Researcher: The site offers an exposed strand edge, with backbone groups that need hydrogen-bond partners, beside a hydrophobic patch that a binder could shield from water. The target is a leucine-rich repeat-containing N-terminal plant-type domain-containing protein from Sapindales, possibly just one domain of it.

The target sequence is: MSCLATLVWCFSLFSLLNSDSCFALSNETDRLALLAIKSQLQDPLGVTSSWNNSINLCQWTGVTCGHRHQRVTELDLRNQSIGGFVSPYVGNLSFLRVINLANNDFYGEIPNEAGRLFRLETLFLTNNSFSSADICPGSNPGSNPETG

The starting minibinder is: MKKKLKKYRLRIYLNNKRPGSKPTIIEFVFTSGKPKDVSSEVLKIVKIFSGYLAEVYIYDPDDKTVKPYYL

Folding the sequences together gives this model.
Amino acid sequence: MSCLATLVWCFSLFSLLNSDSCFALSNETDRLALLAIKSQLQDPLGVTSSWNNSINLCQWTGVTCGHRHQRVTELDLRNQSIGGFVSPYVGNLSFLRVINLANNDFYGEIPNEAGRLFRLETLFLTNNSFSSADICPGSNPGSNPETG
Amino acid sequence: MKKKLKKYRLRIYLNNKRPGSKPTIIEFVFTSGKPKDVSSEVLKIVKIFSGYLAEVYIYDPDDKTVKPYYL
Repeated sequence: MSCLATLVWCFSLFSLLNSDSCFALSNETDRLALLAIKSQLQDPLGVTSSWNNSINLCQWTGVTCGHRHQRVTELDLRNQSIGGFVSPYVGNLSFLRVINLANNDFYGEIPNEAGRLFRLETLFLTNNSFSSADICPGSNPGSNPETG
Repeated sequence: MKKKLKKYRLRIYLNNKRPGSKPTIIEFVFTSGKPKDVSSEVLKIVKIFSGYLAEVYIYDPDDKTVKPYYL
């Protein structure tokens, strides 16, 4: 009788202690999205070398978090000689207000997933090599390159 | 080649669906031999962001002017 009551009490205390550990993972989705973005970057200068699990996400180069919620609100990688594609995972950074990728070597298309960013205020993509979809390099004579 | 490719700079203002919010500003560069391709690029961006298009401005590097663009 008393042993069972003791076990129930210990189990309840254990549950309370574990609930506090879940509190700290509010921006894990942002971390995973940025690591996926990094995997598709061509970063010869190592600008995103700080993007690793040893460093707090909000201290990553080019990354700014909100003051109250610690979610990523700004991604500023302007003028860093970065190339590659903009990852579809950018659409998972749902608190983004500002994206500045200007003056880099990005190519390809803007991913459709960027449309998930309903808080977005500013998207600067100037001075890159982004392309129109469906424009084939001039290897298809007779194609209409103007159709989108 | 009978076309000369140019870098056009677009500034697109999309109305936000939230009242009192500032428009979303998108700046984008594309390369084309035809100014008509601007409409296609603007429509793709509007579709991605599901926004209400407010204003578009184009900078033509040969003309060195910023002009409103009408779809």

How do they meet?

Modeller: Every structure and binding outcome here is computed, not measured. The binder has 71 residues, so any residue numbered above 100 is the target's. In the binder's second strand, Ile25 and Glu27 pair with the backbone of target Glu121, Leu123 and Leu125. Binder Ile26, Phe28, Ile48 and Phe49 cover the neighbouring hydrophobic surface. This is our first working design.

Researcher: Does valine in place of Ile48 reduce the binder's affinity?

Modeller: Yes, it reduces predicted affinity. Ile48, on the binder's helix, rests against target Ile110, Asn112 and Ala114. Valine is one carbon smaller and may cover them less well in this setting, but the candidate has no reliable pose to confirm that. Isoleucine stays.

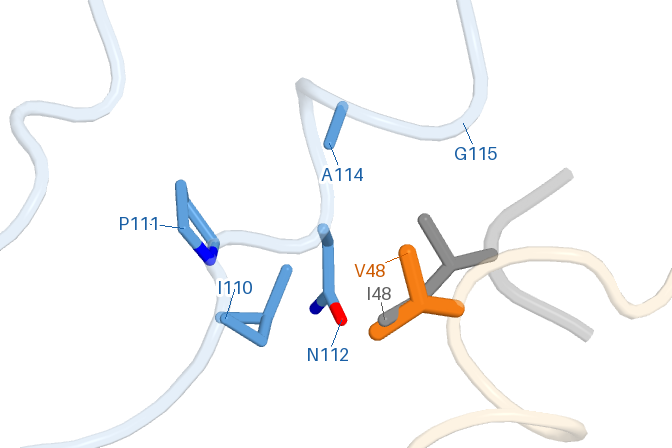
Valine (orange) in place of Ile48 (gray), with target residues including Ile110, Asn112 and Ala114 in blue. Throughout, dashed lines are the polar contacts of just the one model drawn; the discussion ignores those that don't recur across predictions.

Researcher: How would you classify serine in place of Pro23 together with glutamate in place of Lys44: affinity-enhancing, affinity-reducing or neutral?

Modeller: Affinity-reducing, by prediction, so neither is kept. Loop residue Pro23 grazes target Glu121, and helical Lys44 grazes Ser132 and Ala133. A looser loop or the reversed charge could be responsible, but the edits come together and the candidate's placement is uncertain.

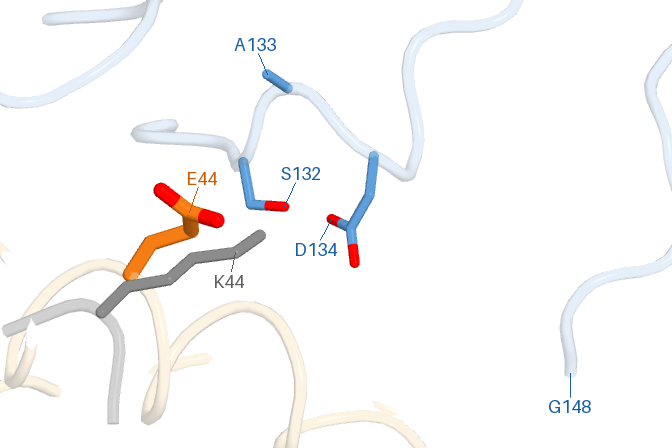
Glutamate in place of Lys44, near target Ser132, Ala133 and Asp134.

Researcher: Does the binder bind better with tyrosine in place of Phe28?

Modeller: Yes, it is predicted to bind better. Either ring, projecting from the second strand, lies against target Ile110, Leu125 and Phe130, while binder Glu41 loses its packing against Ser132. The added hydroxyl may suit the patch's polar rim, though no new contact explains the gain. Tyr28 enters the working design.

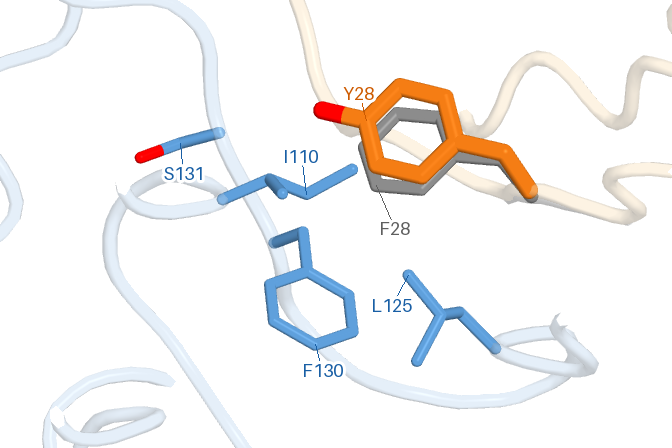
Tyrosine in place of Phe28, beside target Ile110, Leu125 and Phe130.

Researcher: What do you predict for complex formation with tryptophan in place of Phe30?

Modeller: It is predicted to be strongly disfavoured. Phe30, further along that strand, only brushes target Phe130 and Ser131. The larger indole may not fit there, or may disturb the binder's own packing, but no dependable pose emerges. Phe30 remains.

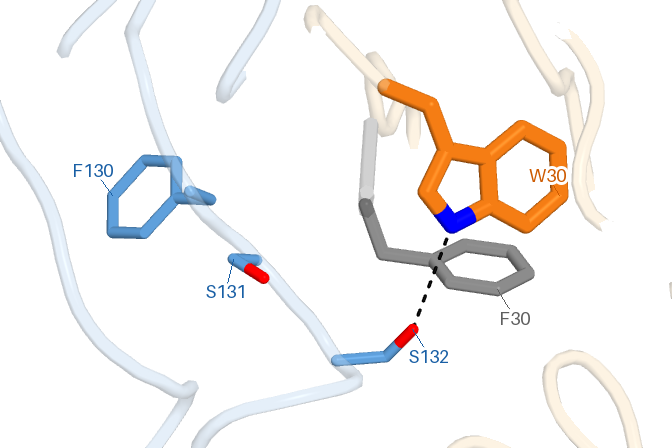
Tryptophan in place of Phe30, near target Phe130, Ser131 and Ser132.

Researcher: True or false: with threonine in place of Val29, the binder no longer binds as well as the working design.

Modeller: False; it is predicted to bind far better. Val29, in the second strand, lies against target Thr126, Asn127 and Asn128, all polar. Threonine retains the Thr126 contact and hydrogen-bonds to the Asn127 backbone. It has valine's branched shape with a hydroxyl replacing a methyl, which plausibly suits this loop. Elsewhere, binder Lys17 gains a hydrogen bond to the Leu120 backbone, and Arg18 loses one to the Phe118 backbone. Thr29 is carried forward.

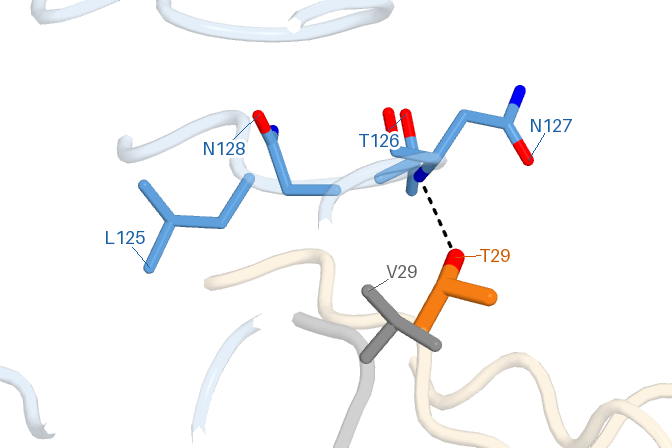
Threonine in place of Val29, beside target Thr126, Asn127 and Asn128.

Researcher: On this background, does valine in place of Ile48 reduce affinity?

Modeller: No, predicted affinity stays about the same. Valine keeps target Asn112 but gives up Ile110 and Ala114, and the Lys17 bond to Leu120 disappears. The contacts don't explain why those losses cost so little. The working design keeps Ile48.

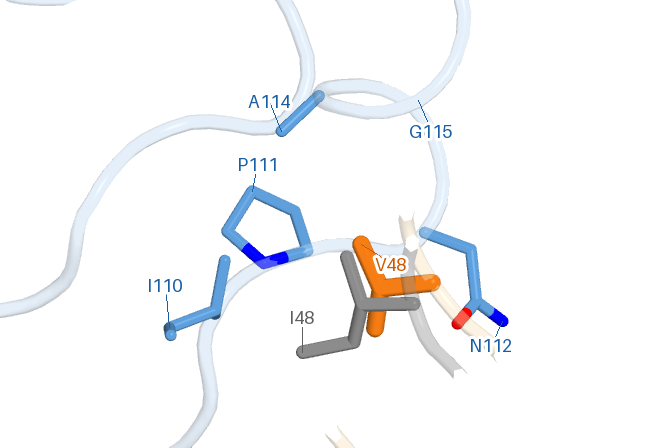
Valine in place of Ile48, near target Ile110, Asn112 and Ala114.

Researcher: Classify the candidate with aspartate in place of Glu41 and valine in place of Ile48.

Modeller: Affinity-reducing, as modelled. On the helix, Glu41 leans on target Ser132; aspartate does too, adding hydrogen bonds to its side chain and backbone. Val48 meets Ile110, Pro111, Asn112 and Ala114. Binder Tyr28 gains a bond to the Phe130 backbone but leaves Ile110, and Lys17 lets go of Leu120. Since valine alone is neutral here, suspicion falls on the shorter acid or the combination. Extra hydrogen bonds need not repay the cost of removing water from polar groups. Neither edit is kept.

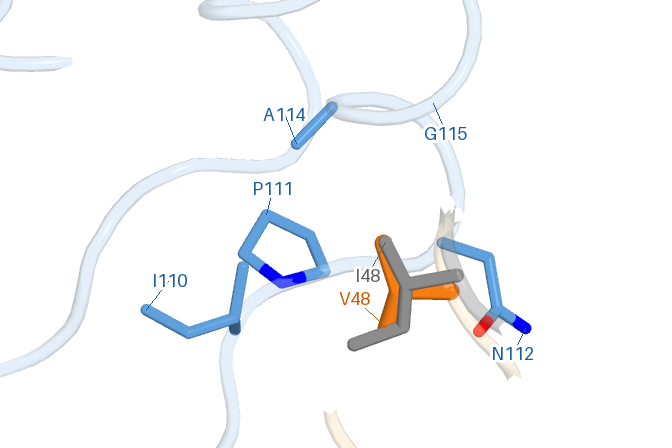
Valine in place of Ile48, with target Ile110, Pro111, Asn112 and Ala114.

Researcher: Is binding better with lysine in place of Pro19?

Modeller: No, it is predicted to be about the same. Neither residue makes a lasting target contact from this loop, which probably explains the indifference. The Lys17 bond to target Leu120 is lost without evident cost. Pro19 stays.

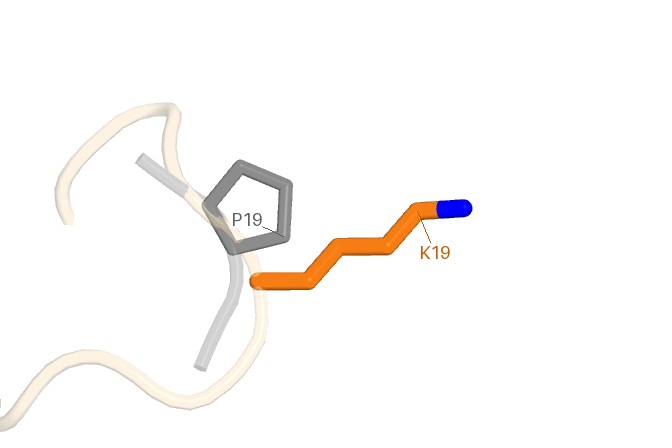
Lysine in place of Pro19, with the old binder laid onto the new pose and no target residue close enough to draw.

Researcher: What happens to complex formation with isoleucine in place of Thr24 and valine in place of Ile48?

Modeller: It is predicted to be favoured. Thr24, in the second strand, touches target Leu120 and Glu121 and hydrogen-bonds to the Leu120 backbone. Isoleucine keeps only the packing against Leu120. The binder shifts, and Val48 reaches Pro111 as well as Ile110, Asn112 and Ala114, while Tyr28 leaves Ile110 and Lys17 loses its bond. A hydrophobic neighbour may suit Leu120, but Ile24 is not tested alone, so the credit belongs to the pair. Both join the working design.

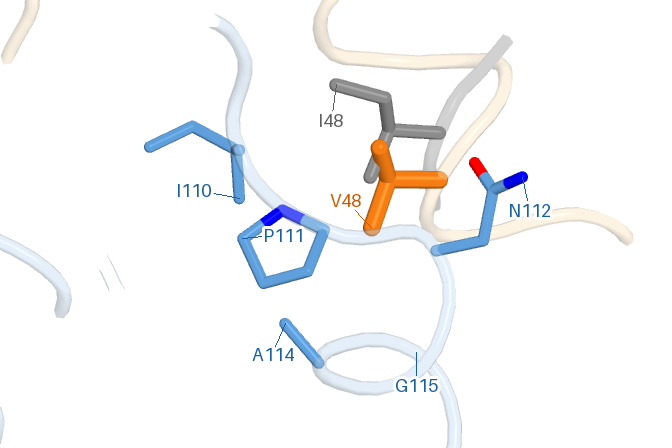
Valine in place of Ile48, beside target Ile110, Pro111, Asn112 and Ala114.

Researcher: True or false: with lysine in place of Pro19 now, the binder falls short of the working design.

Modeller: False; it is expected to bind about as well. The pose moves, but this loop position still forms no persistent contact, so the added charge has no evident target partner. The edit is not adopted.

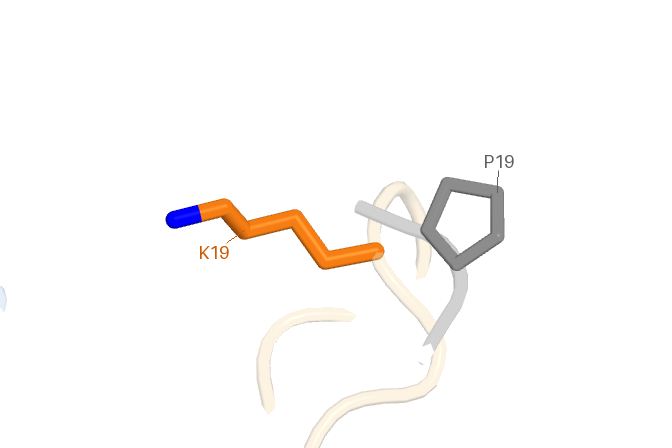
Lysine in place of Pro19, with no target residue near enough to show.

Researcher: Does histidine in place of Ile24 reduce affinity?

Modeller: Yes, predicted affinity drops sharply. Histidine still lies against target Leu120 and even restores a hydrogen bond to its backbone, so the contacts alone don't explain the drop. Threonine and isoleucine both branch at the beta carbon, which favours strands; a flat, polar imidazole may fit this position less well. Ile24 stays.

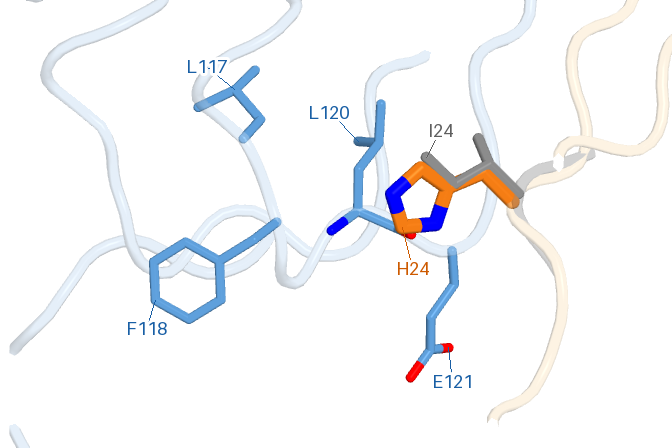
Histidine in place of Ile24, near target Phe118, Leu120 and Glu121.

Researcher: How would you classify proline in place of Thr31 with aspartate in place of Glu41?

Modeller: Strongly affinity-reducing, in the prediction. Both original residues just skim target Ser131. In the shifted pose, Asp41 settles against it and Pro31 has no stable contact. Binder Tyr28 gains a bond to the Ser131 backbone, but Lys7 trades its Asn127 hydrogen bond for packing against Thr126, and Phe49 leaves Ala114 and Leu120. Proline lacks a backbone NH and may distort the second strand, though its effect cannot be separated from aspartate's. Both are dropped.

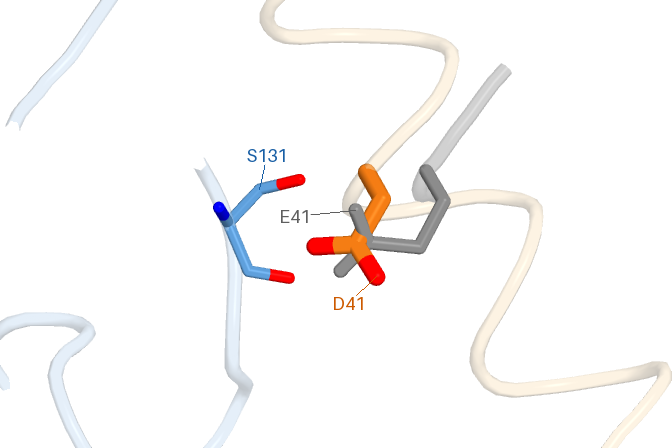
Aspartate in place of Glu41, beside target Ser131.

Researcher: Does the binder do better with glycine in place of Glu41?

Modeller: No, predicted binding is far worse. The faint contact with target Ser131 goes and the pose shifts, with binder Lys44 gaining a salt bridge to Glu109. So small a lost contact hardly explains the result; glycine's flexibility may destabilise the helix. Glu41 is retained.

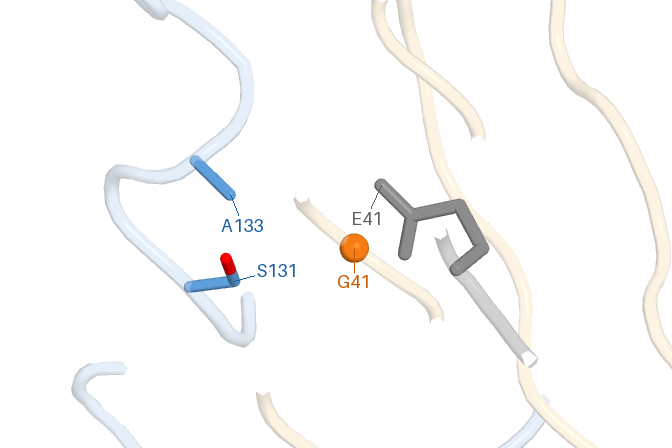
Glycine in place of Glu41, near target Ser131 and Ala133.

Researcher: Predict the effect of proline in place of Lys17 on complex formation.

Modeller: It is predicted to be essentially unaffected. In this working design, Lys17 has no sustained target contact, and proline makes none either. The loop seems to tolerate the stiffer residue without benefiting, so lysine stays.

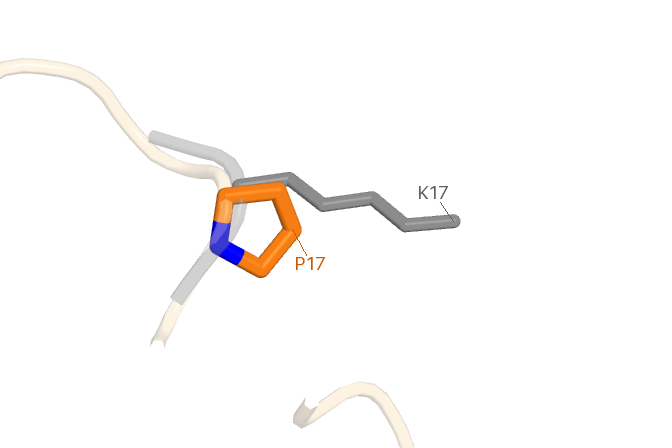
Proline in place of Lys17, with no target residue within drawing range.

Researcher: True or false: with arginine in place of Lys47, the binder no longer binds as well.

Modeller: False; modelled binding is about equal. From the helix, Lys47 forms a salt bridge with target Glu109, whereas arginine finds no regular partner. That bridge may be worth little, as is common where water competes for the charges. The working design is unchanged.

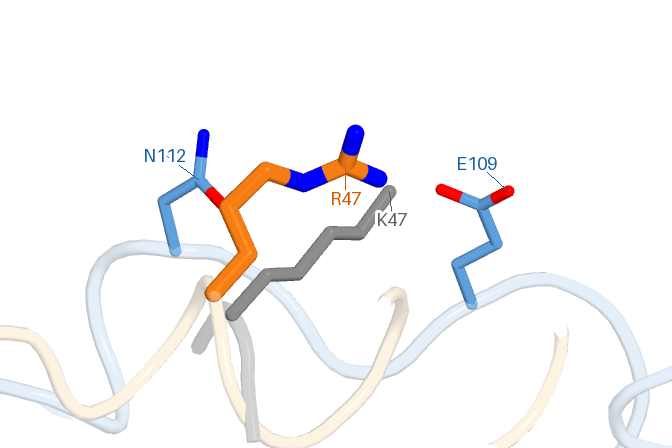
Arginine in place of Lys47, near target Glu109 and Asn112.

Researcher: Do valine in place of Ile25 and serine in place of Ile26 reduce affinity?

Modeller: Yes, the predicted loss is large. Ile25 pairs with the backbone of target Glu121 and Leu123, and Ile26 covers the Leu123 side chain. The candidate cannot be placed with confidence. Valine can make the same backbone bonds, so small, polar serine is the likelier cause, although neither edit is isolated. Both isoleucines stay.

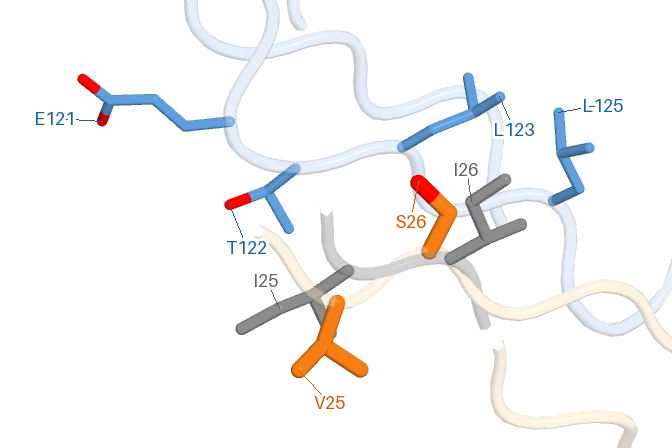
Valine in place of Ile25 and serine in place of Ile26, laid onto the earlier design's pose beside target Glu121, Thr122, Leu123 and Leu125.

Researcher: Is leucine in place of Met1 affinity-enhancing, affinity-reducing or neutral?

Modeller: Neutral, by prediction. Neither hydrophobic side chain holds a target contact from the binder's N-terminus, so there is presumably little to change. Met1 stays.

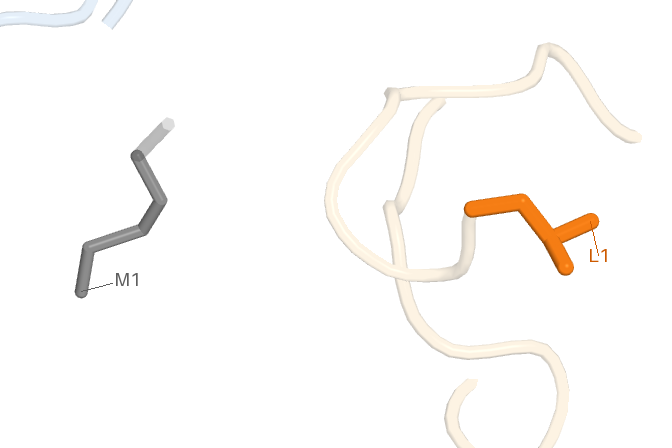
Leucine in place of Met1, with the old binder laid onto the new pose and no target residue close enough to draw.

Researcher: Which design comes out best overall?

Modeller: The one with Ile24, Tyr28, Thr29 and Val48. It is predicted to bind far better than the start, with a confidently modelled interface.

Its sequence is: MKKKLKKYRLRIYLNNKRPGSKPIIIEYTFTSGKPKDVSSEVLKIVKVFSGYLAEVYIYDPDDKTVKPYYL

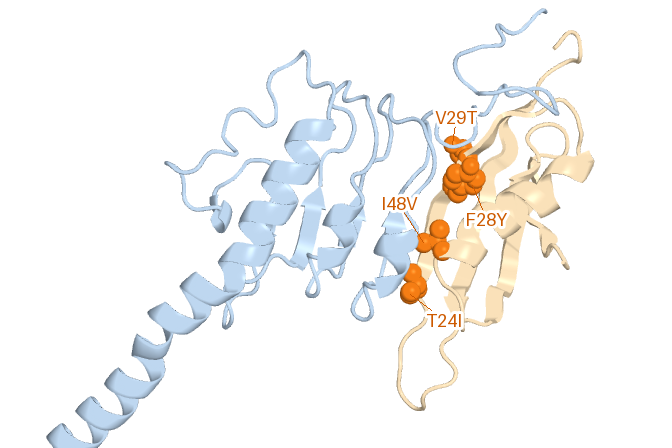
The whole final complex, with the target pale blue, the binder pale orange and side chains that differ from the start as orange spheres.

Researcher: What does this target want from a binder?

Modeller: The predictions favour a strand that pairs through binder positions 25 and 27 with target Glu121, Leu123 and Leu125. Along it, they favour branched hydrophobic residues at 24 and 26 against Leu120 and Leu123, tyrosine at 28 against Leu125 and Phe130, and threonine at 29 to bond with the Asn127 backbone. Binder Phe49 and a branched aliphatic residue at 48 cover the adjoining patch around Ala114. The choice at 48 depends on context: valine alone is harmful or neutral, and is part of a gain only alongside Ile24.

The predictions disfavour histidine at 24, tryptophan at 30 and glycine at 41, as well as the paired edits that bring serine or proline into the strand, aspartate to 41, or serine to 23 with glutamate at 44. The edits at 1, 17, 19 and 47 change little. Extra hydrogen bonds are no guarantee of better predicted binding, which seems to depend on keeping the strand, helix and hydrophobic cover intact.